Interviewer: An arginine on one helix stands out at this site on 7,8-dihydroneopterin aldolase, from a Gammaproteobacteria bacterium, because the CDR3 loop of our nanobody gathers around it. Both chains are numbered sequentially, with no antibody scheme.

The target is MRIEIERLRVDATIGAYAEERLIEQTLWLDITLDYEAELATATDTFEHAVDYDALTRRLSAYVKESKFVLIETAAKRCCDFLFESFPVRSVTVVVSKPSALERAETVRAIAQKPDQ

The starting nanobody is QVKLQQSGGGLVQPGGSLRLSCAASESVISTSTVGWYRQAPGNQRELVATITSDDKTAYADSVKGRFTISRDNAKNTVYLQMNNLEPGDTAVYYCNLALKDEDGEGYFYWGQGTQVTVSS

Predicted complex (target, then binder):
Amino acid sequence: MRIEIERLRVDATIGAYAEERLIEQTLWLDITLDYEAELATATDTFEHAVDYDALTRRLSAYVKESKFVLIETAAKRCCDFLFESFPVRSVTVVVSKPSALERAETVRAIAQKPDQ
Amino acid sequence: QVKLQQSGGGLVQPGGSLRLSCAASESVISTSTVGWYRQAPGNQRELVATITSDDKTAYADSVKGRFTISRDNAKNTVYLQMNNLEPGDTAVYYCNLALKDEDGEGYFYWGQGTQVTVSS
Repeated sequence: MRIEIERLRVDATIGAYAEERLIEQTLWLDITLDYEAELATATDTFEHAVDYDALTRRLSAYVKESKFVLIETAAKRCCDFLFESFPVRSVTVVVSKPSALERAETVRAIAQKPDQ
Repeated sequence: QVKLQQSGGGLVQPGGSLRLSCAASESVISTSTVGWYRQAPGNQRELVATITSDDKTAYADSVKGRFTISRDNAKNTVYLQMNNLEPGDTAVYYCNLALKDEDGEGYFYWGQGTQVTVSS
């Protein structure tokens, strides 16, 4: 089973400049999950299903609390967090920082777990 | 906080058998769904067997008839009996325990992982 969560909004501290450390900026997260749904169906149980509301809530809290400097770090750490917190086969996280560059709409960092 | 301690595993020849164990630090095995996952290098993490709190079991097609999941509530332990092992079964095996809190929100806990190597 593949599930995509598009454009999760997280307002968090991000960036290396001193003024950035004092404010929150909008990040957009795109999350792709692969998980085993067939065994959950065979046992008629939700315990192997992914609770998307809990996922988005916990991930948002994690990002806000972490106050990442680099979006590359944020993307990698979000993958690690999700992979440890949910019984997924794999996860991909895209972190978009639209305020990053004057001449570009956004900058994105993409990470996945497992790596490769 | 629930902690899971895994044991068993190691090196075995093709056709051999191993039993993996997963012991919980608290008396939660009887009320939990437990899964065995495996991850080989370069691959996604794969659910291979699960047992619910009411003893419903399910297996991935790749291990059906060879692997058996079981639970011993008195010992707070879940087992994975692996028979007729093949080189394709080589992986790190993880137990996973799923619990609901009072609000129905699910939490997952992972064992530390156990290496299984099937090689001639």

How do they meet?

Designer: The structures and binding effects are all predictions from modelled interfaces, not measurements. The arginine is target R58, met by binder E105, G106 and Y107. Binder F108 and W110 lie against the target's stretch from E84 to P87, while framework R45 hydrogen bonds to the backbone there. CDR1 and CDR2 face the target's T43 to H48. Each trial alters the template, meaning the best design so far.

Interviewer: The first trial is T52V/N96V. What happens?

Designer: Predicted binding is about the same, so the template stays. In CDR2, valine keeps threonine's contact with target T43 but loses T45. In CDR3, N96 only grazes target P87, and valine finds no lasting partner. Neither polar group seems essential.

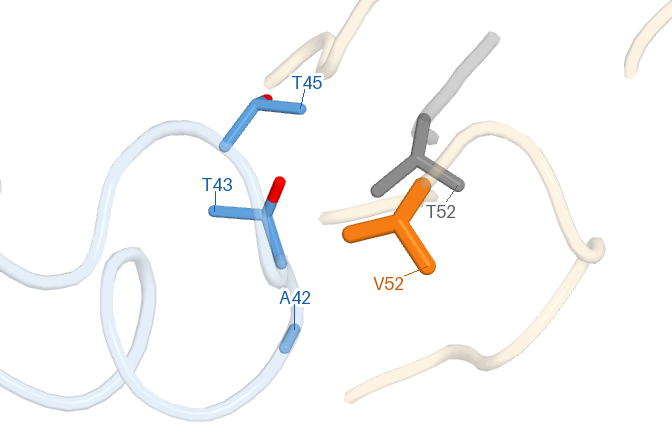
T52V beside target T43 and T45, with the old side chain gray, the new one orange and target residues blue. Throughout, dashed lines are the polar contacts of just the one model drawn; the text follows the consensus of the predictions, so the two can differ.

Interviewer: What about E105Q?

Designer: It is predicted to bind far worse. Binder E105 forms salt bridges with target R57 and R58, and the variant has no reliable placement. Glutamine has nearly the same shape without the charge, so the charge probably matters.

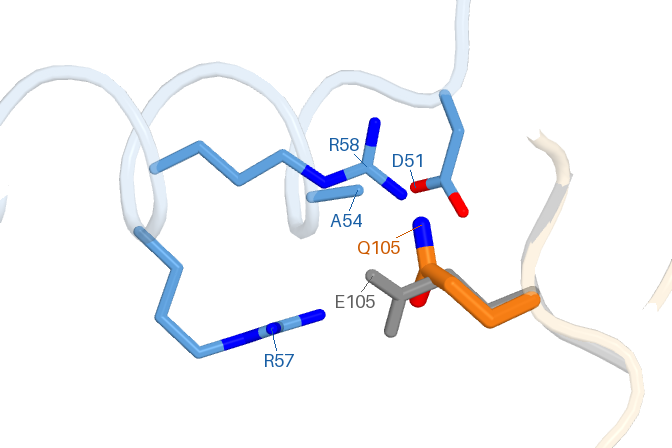
E105Q laid onto the template's pose, near target A54, R57 and R58.

Interviewer: And K56R/F108M?

Designer: That pair is also predicted to bind far worse, with no dependable pose. Binder K56 only brushes target T43 and D44, whereas F108 rests against E47, S85, F86 and P87. Losing the ring is the likelier cause, but the mutations aren't separated.

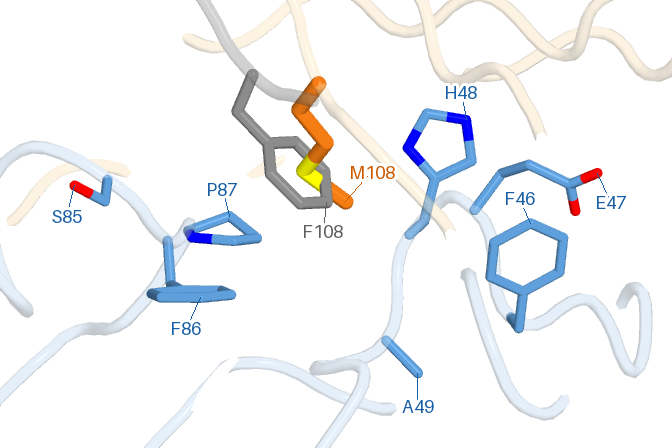
F108M among target E47, S85, F86 and P87.

Interviewer: Then K56Q alone?

Designer: No real change in predicted binding. Glutamine still skims target T43 and drops the faint contact with D44, so the lysine's charge appears dispensable.

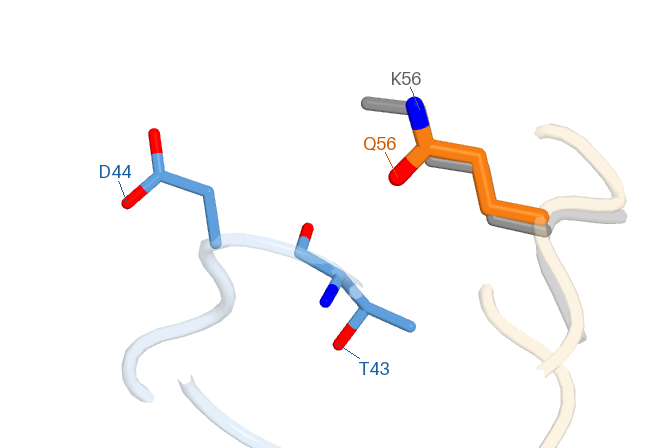
K56Q near target T43 and D44.

Interviewer: How does F108W fare?

Designer: It comes out about level in predicted binding and isn't kept. Tryptophan holds on to target E47, F86 and P87 and adds a hydrogen bond to the E47 backbone. It gives up S85, and binder Y37 loses P87. A larger ring seems to fit, with gains and losses balancing.

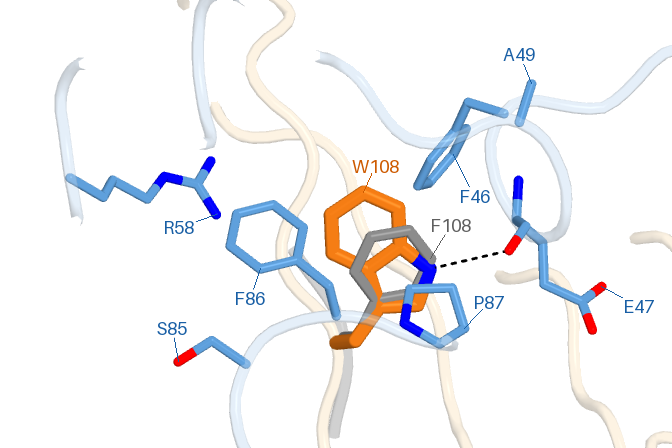
F108W with target E47, S85, F86 and P87.

Interviewer: And T52S/F108Y?

Designer: Again predicted binding hardly moves, and the starting design remains the template. The smaller serine only grazes target T43 and T45. Tyrosine keeps F86 and P87, trading E47 and S85 for a hydrogen bond to the backbone of target A49.

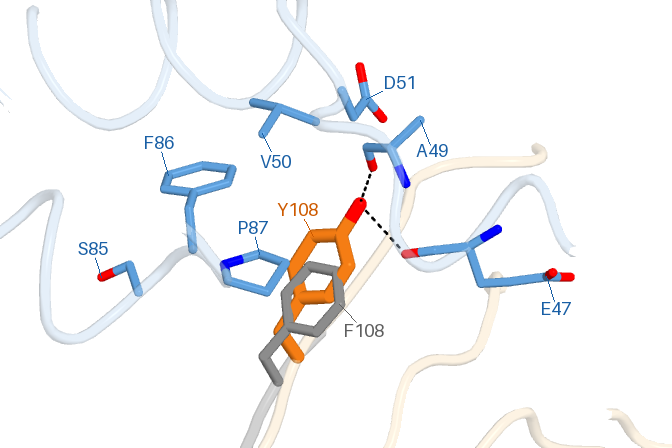
F108Y with target A49, F86 and P87.

Interviewer: What about T52S/D54E?

Designer: This pair is predicted to bind better and becomes the template. Its own contacts don't explain why: S52 just brushes target T43, and position 54 has no steady partner before or after. Elsewhere, binder A98 and F108 gain target F46, while T50 swaps its hydrogen bond with H48 for contact with T43. The binder may settle a little differently, but neither mutation can take the credit alone.

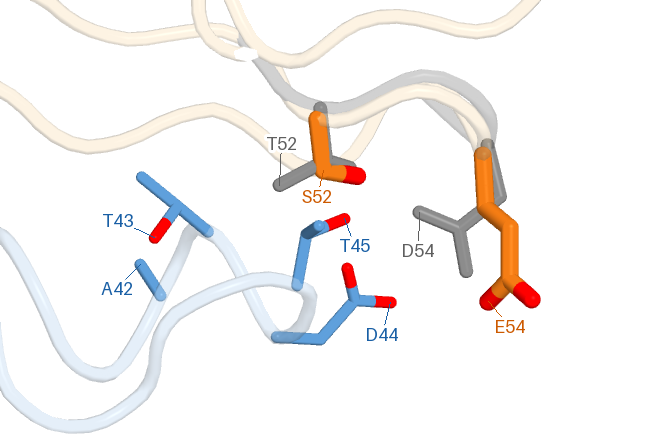
T52S/D54E near target T43, D44 and T45.

Interviewer: On that template, what does A58K/F108I do?

Designer: It is predicted to bind far worse, and no convincing complex emerges. Binder A58, in CDR2, lightly touches target L39 and A42, while F108 now lies against F46, S85, F86 and P87. Branched isoleucine may be a poor substitute for a flat ring, though the lysine could also be responsible.

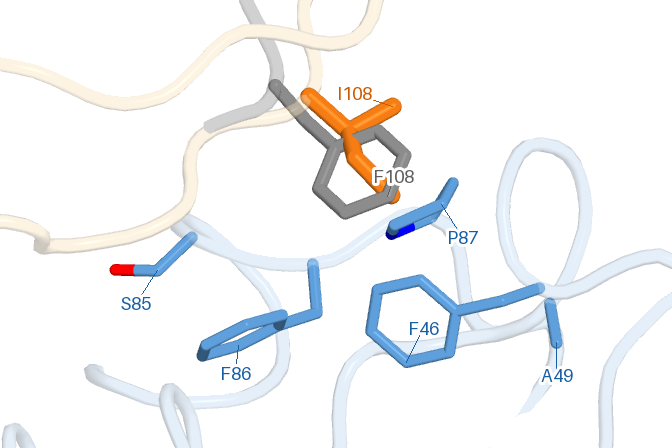
F108I among target F46, S85, F86 and P87.

Interviewer: And F108Y by itself?

Designer: Here it is predicted to bind worse. Tyrosine hydrogen bonds to the backbones of target E47 and A49, and binder Y37 and T50 regain their bonds to H48. However, the ring leaves F46 and S85, and binder A98 also loses F46. Extra hydrogen bonds don't guarantee a gain. Since tyrosine was tolerated alongside T52S, its cost may depend on the surrounding design.

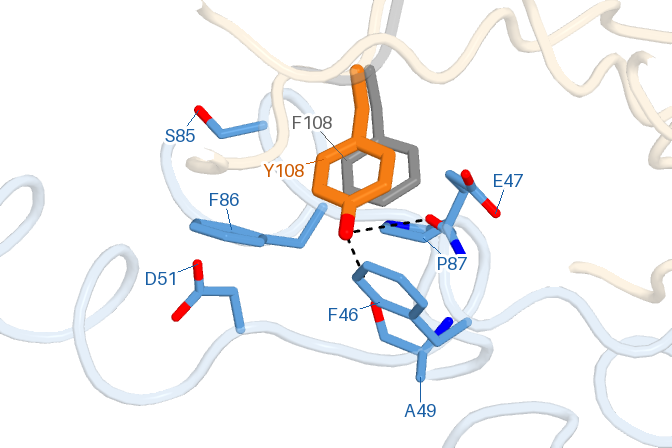
F108Y with target F46, E47, A49, F86 and P87.

Interviewer: What does T33K do in CDR1?

Designer: The variant is predicted to bind far worse and has no trustworthy pose. Binder T33 makes only slight contact with target T45, so lost contacts hardly account for that. Perhaps a long, charged side chain can't be accommodated against this loop.

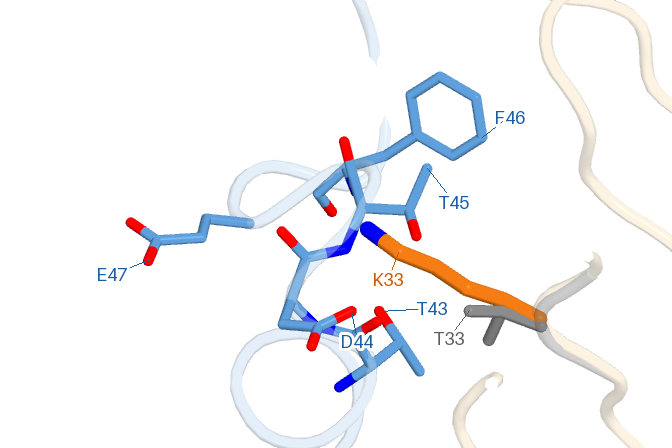
T33K laid onto the template's pose, beside target T45, F46 and E47.

Interviewer: And Y107Q?

Designer: Predicted binding gets worse. Binder Y107 lies against target R58, which glutamine scarcely reaches, and binder A98 and F108 both lose F46. An aromatic face suits arginine's flat, charged end, which may be what glutamine can't replace.

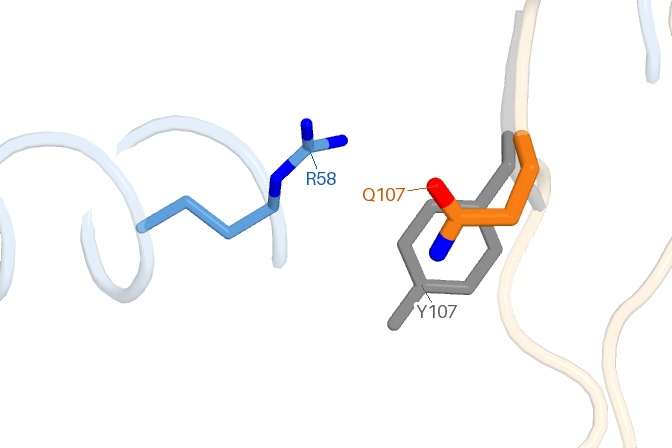
Y107Q beside target R58.

Interviewer: What about F108Q?

Designer: It is predicted to bind far worse, without a credible pose. This time the ring's removal is the only change. Target F46, F86 and P87 offer a largely nonpolar surface, which a flexible, polar amide probably covers poorly.

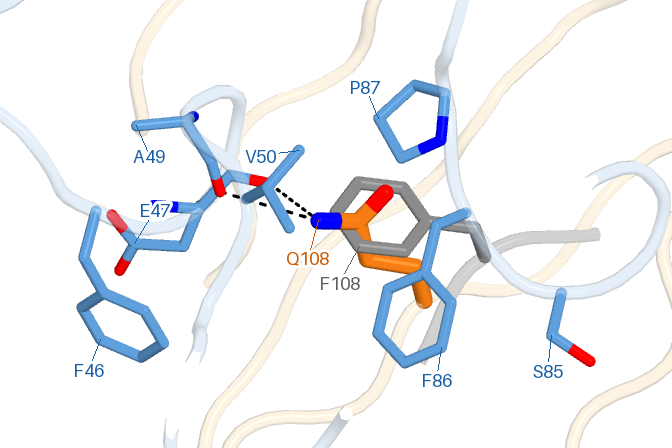
F108Q among target F46, S85, F86 and P87.

Interviewer: How about G106L?

Designer: Leucine is predicted to bind better, and it joins the template. It preserves glycine's backbone hydrogen bond to target R58 and adds side-chain contact with E47. The gain may come from that packing or from a less flexible CDR3. It arrives even though binder T50 loses target T43 and both A98 and F108 lose F46, so those contacts aren't indispensable.

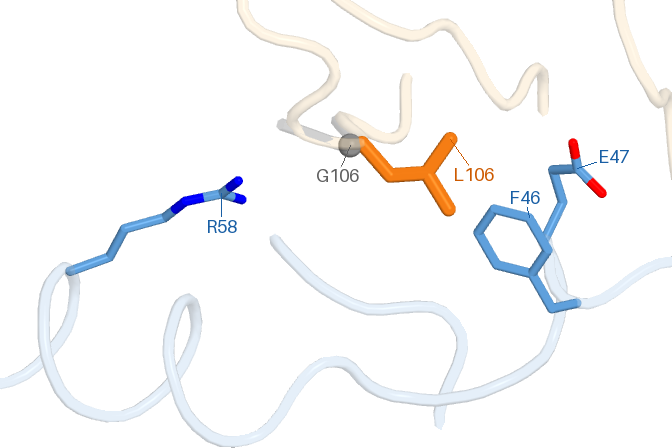
G106L with target E47 and R58.

Interviewer: And L106F at the same position?

Designer: Predicted binding is essentially unchanged, so leucine stays. Phenylalanine retains the contacts with target R58 and E47 and also reaches F46. The added bulk fits but brings no evident benefit.

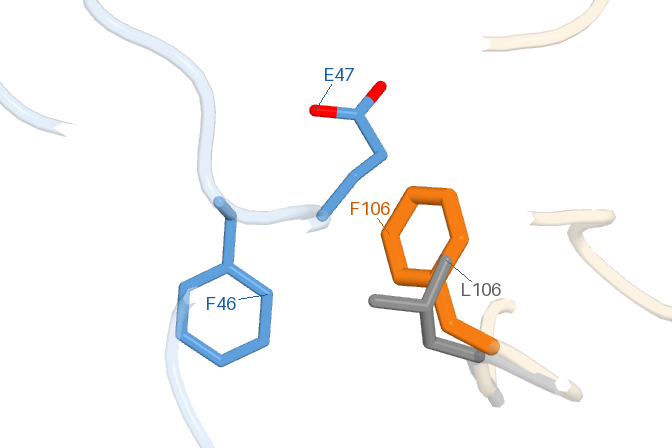
L106F beside target F46 and E47.

Interviewer: What does T50L do?

Designer: It is predicted to bind about as well, and isn't adopted. In this template, binder T50 hydrogen bonds to target H48. Leucine replaces that bond with packing against L39, T43 and H48, apparently an even exchange.

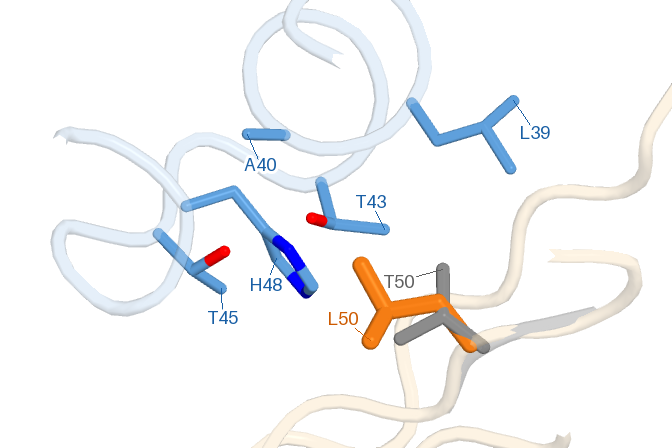
T50L among target L39, T43 and H48.

Interviewer: And E105K?

Designer: That one is predicted to bind far worse, with no reliable docked position. Lysine puts a positive charge where glutamate pairs with target R57 and R58. Together with E105Q, this suggests the position needs a negative charge, and that being polar isn't enough.

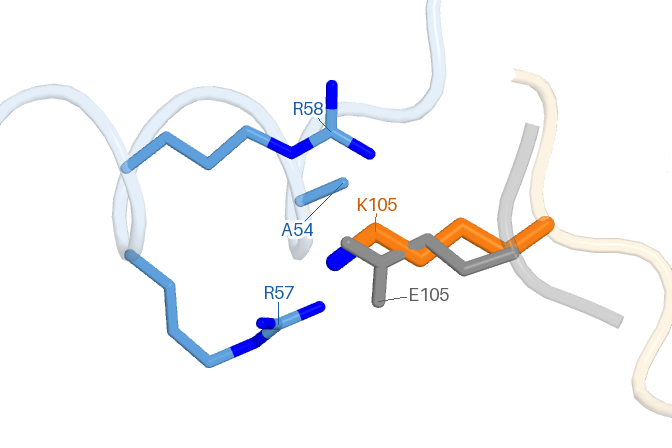
E105K laid onto the template's pose, facing target R57 and R58.

Interviewer: What about K100I?

Designer: It is predicted to bind worse. Both side chains only graze target E47, but binder E105 loses its packing against R58. Lysine may help shape CDR3 or attract E47 from a distance; the direct contacts don't settle it.

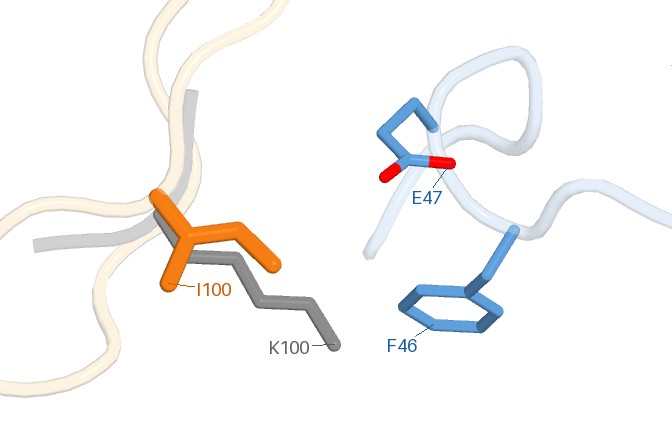
K100I near target F46 and E47.

Interviewer: And E54D, restoring the original residue?

Designer: It makes no appreciable difference to predicted binding, and E54 stays. Neither acid holds a steady target contact. That hints that T52S mattered more in the earlier pair, although the template has changed since.

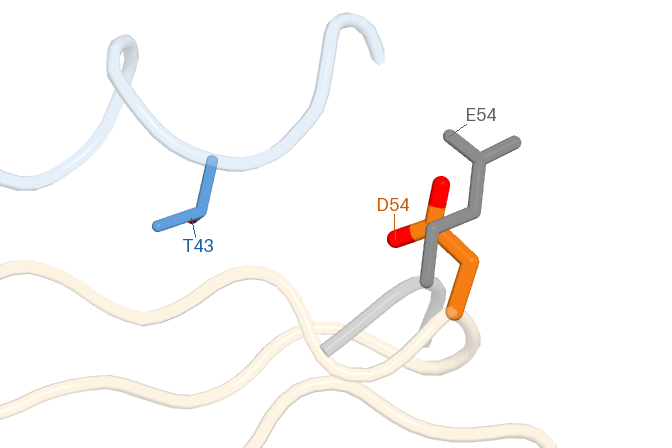
E54D near target T43.

Interviewer: How does A58F fare?

Designer: It is predicted to bind better and is kept. Binder A58 touches target L39, whereas phenylalanine lies against both E38 and L39. Binder L47 gives up L39 and K56 loses T43, but the ring's broader cover of this helix probably outweighs that.

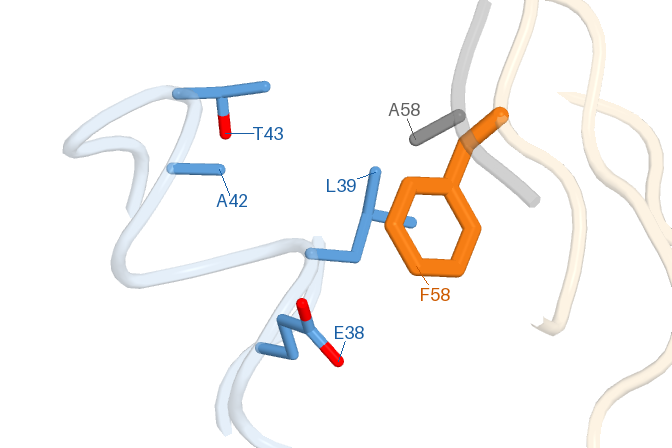
A58F against target E38 and L39.

Interviewer: Which design is best overall?

Designer: The one carrying T52S/D54E/A58F/G106L. It is predicted to bind far better than the start, and its interface is modelled with confidence.

Its sequence is QVKLQQSGGGLVQPGGSLRLSCAASESVISTSTVGWYRQAPGNQRELVATISSEDKTFYADSVKGRFTISRDNAKNTVYLQMNNLEPGDTAVYYCNLALKDEDGELYFYWGQGTQVTVSS

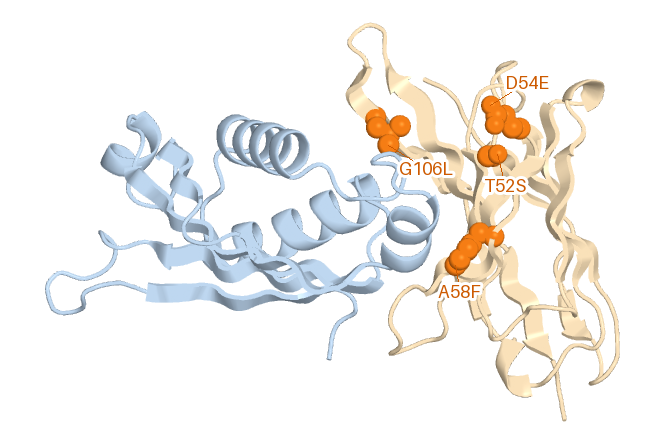
The final complex, with the target pale blue, the binder pale orange and side chains that differ from the start as orange spheres.

Interviewer: So what does this target want from a binder?

Designer: The predictions favor a CDR3 built around target R57 and R58, with glutamate at binder 105 for the salt bridges and tyrosine at 107 against R58. They favor leucine or phenylalanine over glycine at 106, with the backbone hydrogen bond intact. Binder 108 needs an aromatic ring against target F86 and P87, with phenylalanine the safest choice. Another phenylalanine at binder 58 suits target E38 and L39.

Framework Q44, R45 and W110 hold the target's stretch from F83 to S90 in both the starting and final models, though no trial mutates them. Binder 50, 54 and 56 tolerate some variation. The predictions argue against neutralizing or reversing the charge at 105, removing the ring at 107 or 108, putting lysine at 33, or replacing K100 with isoleucine.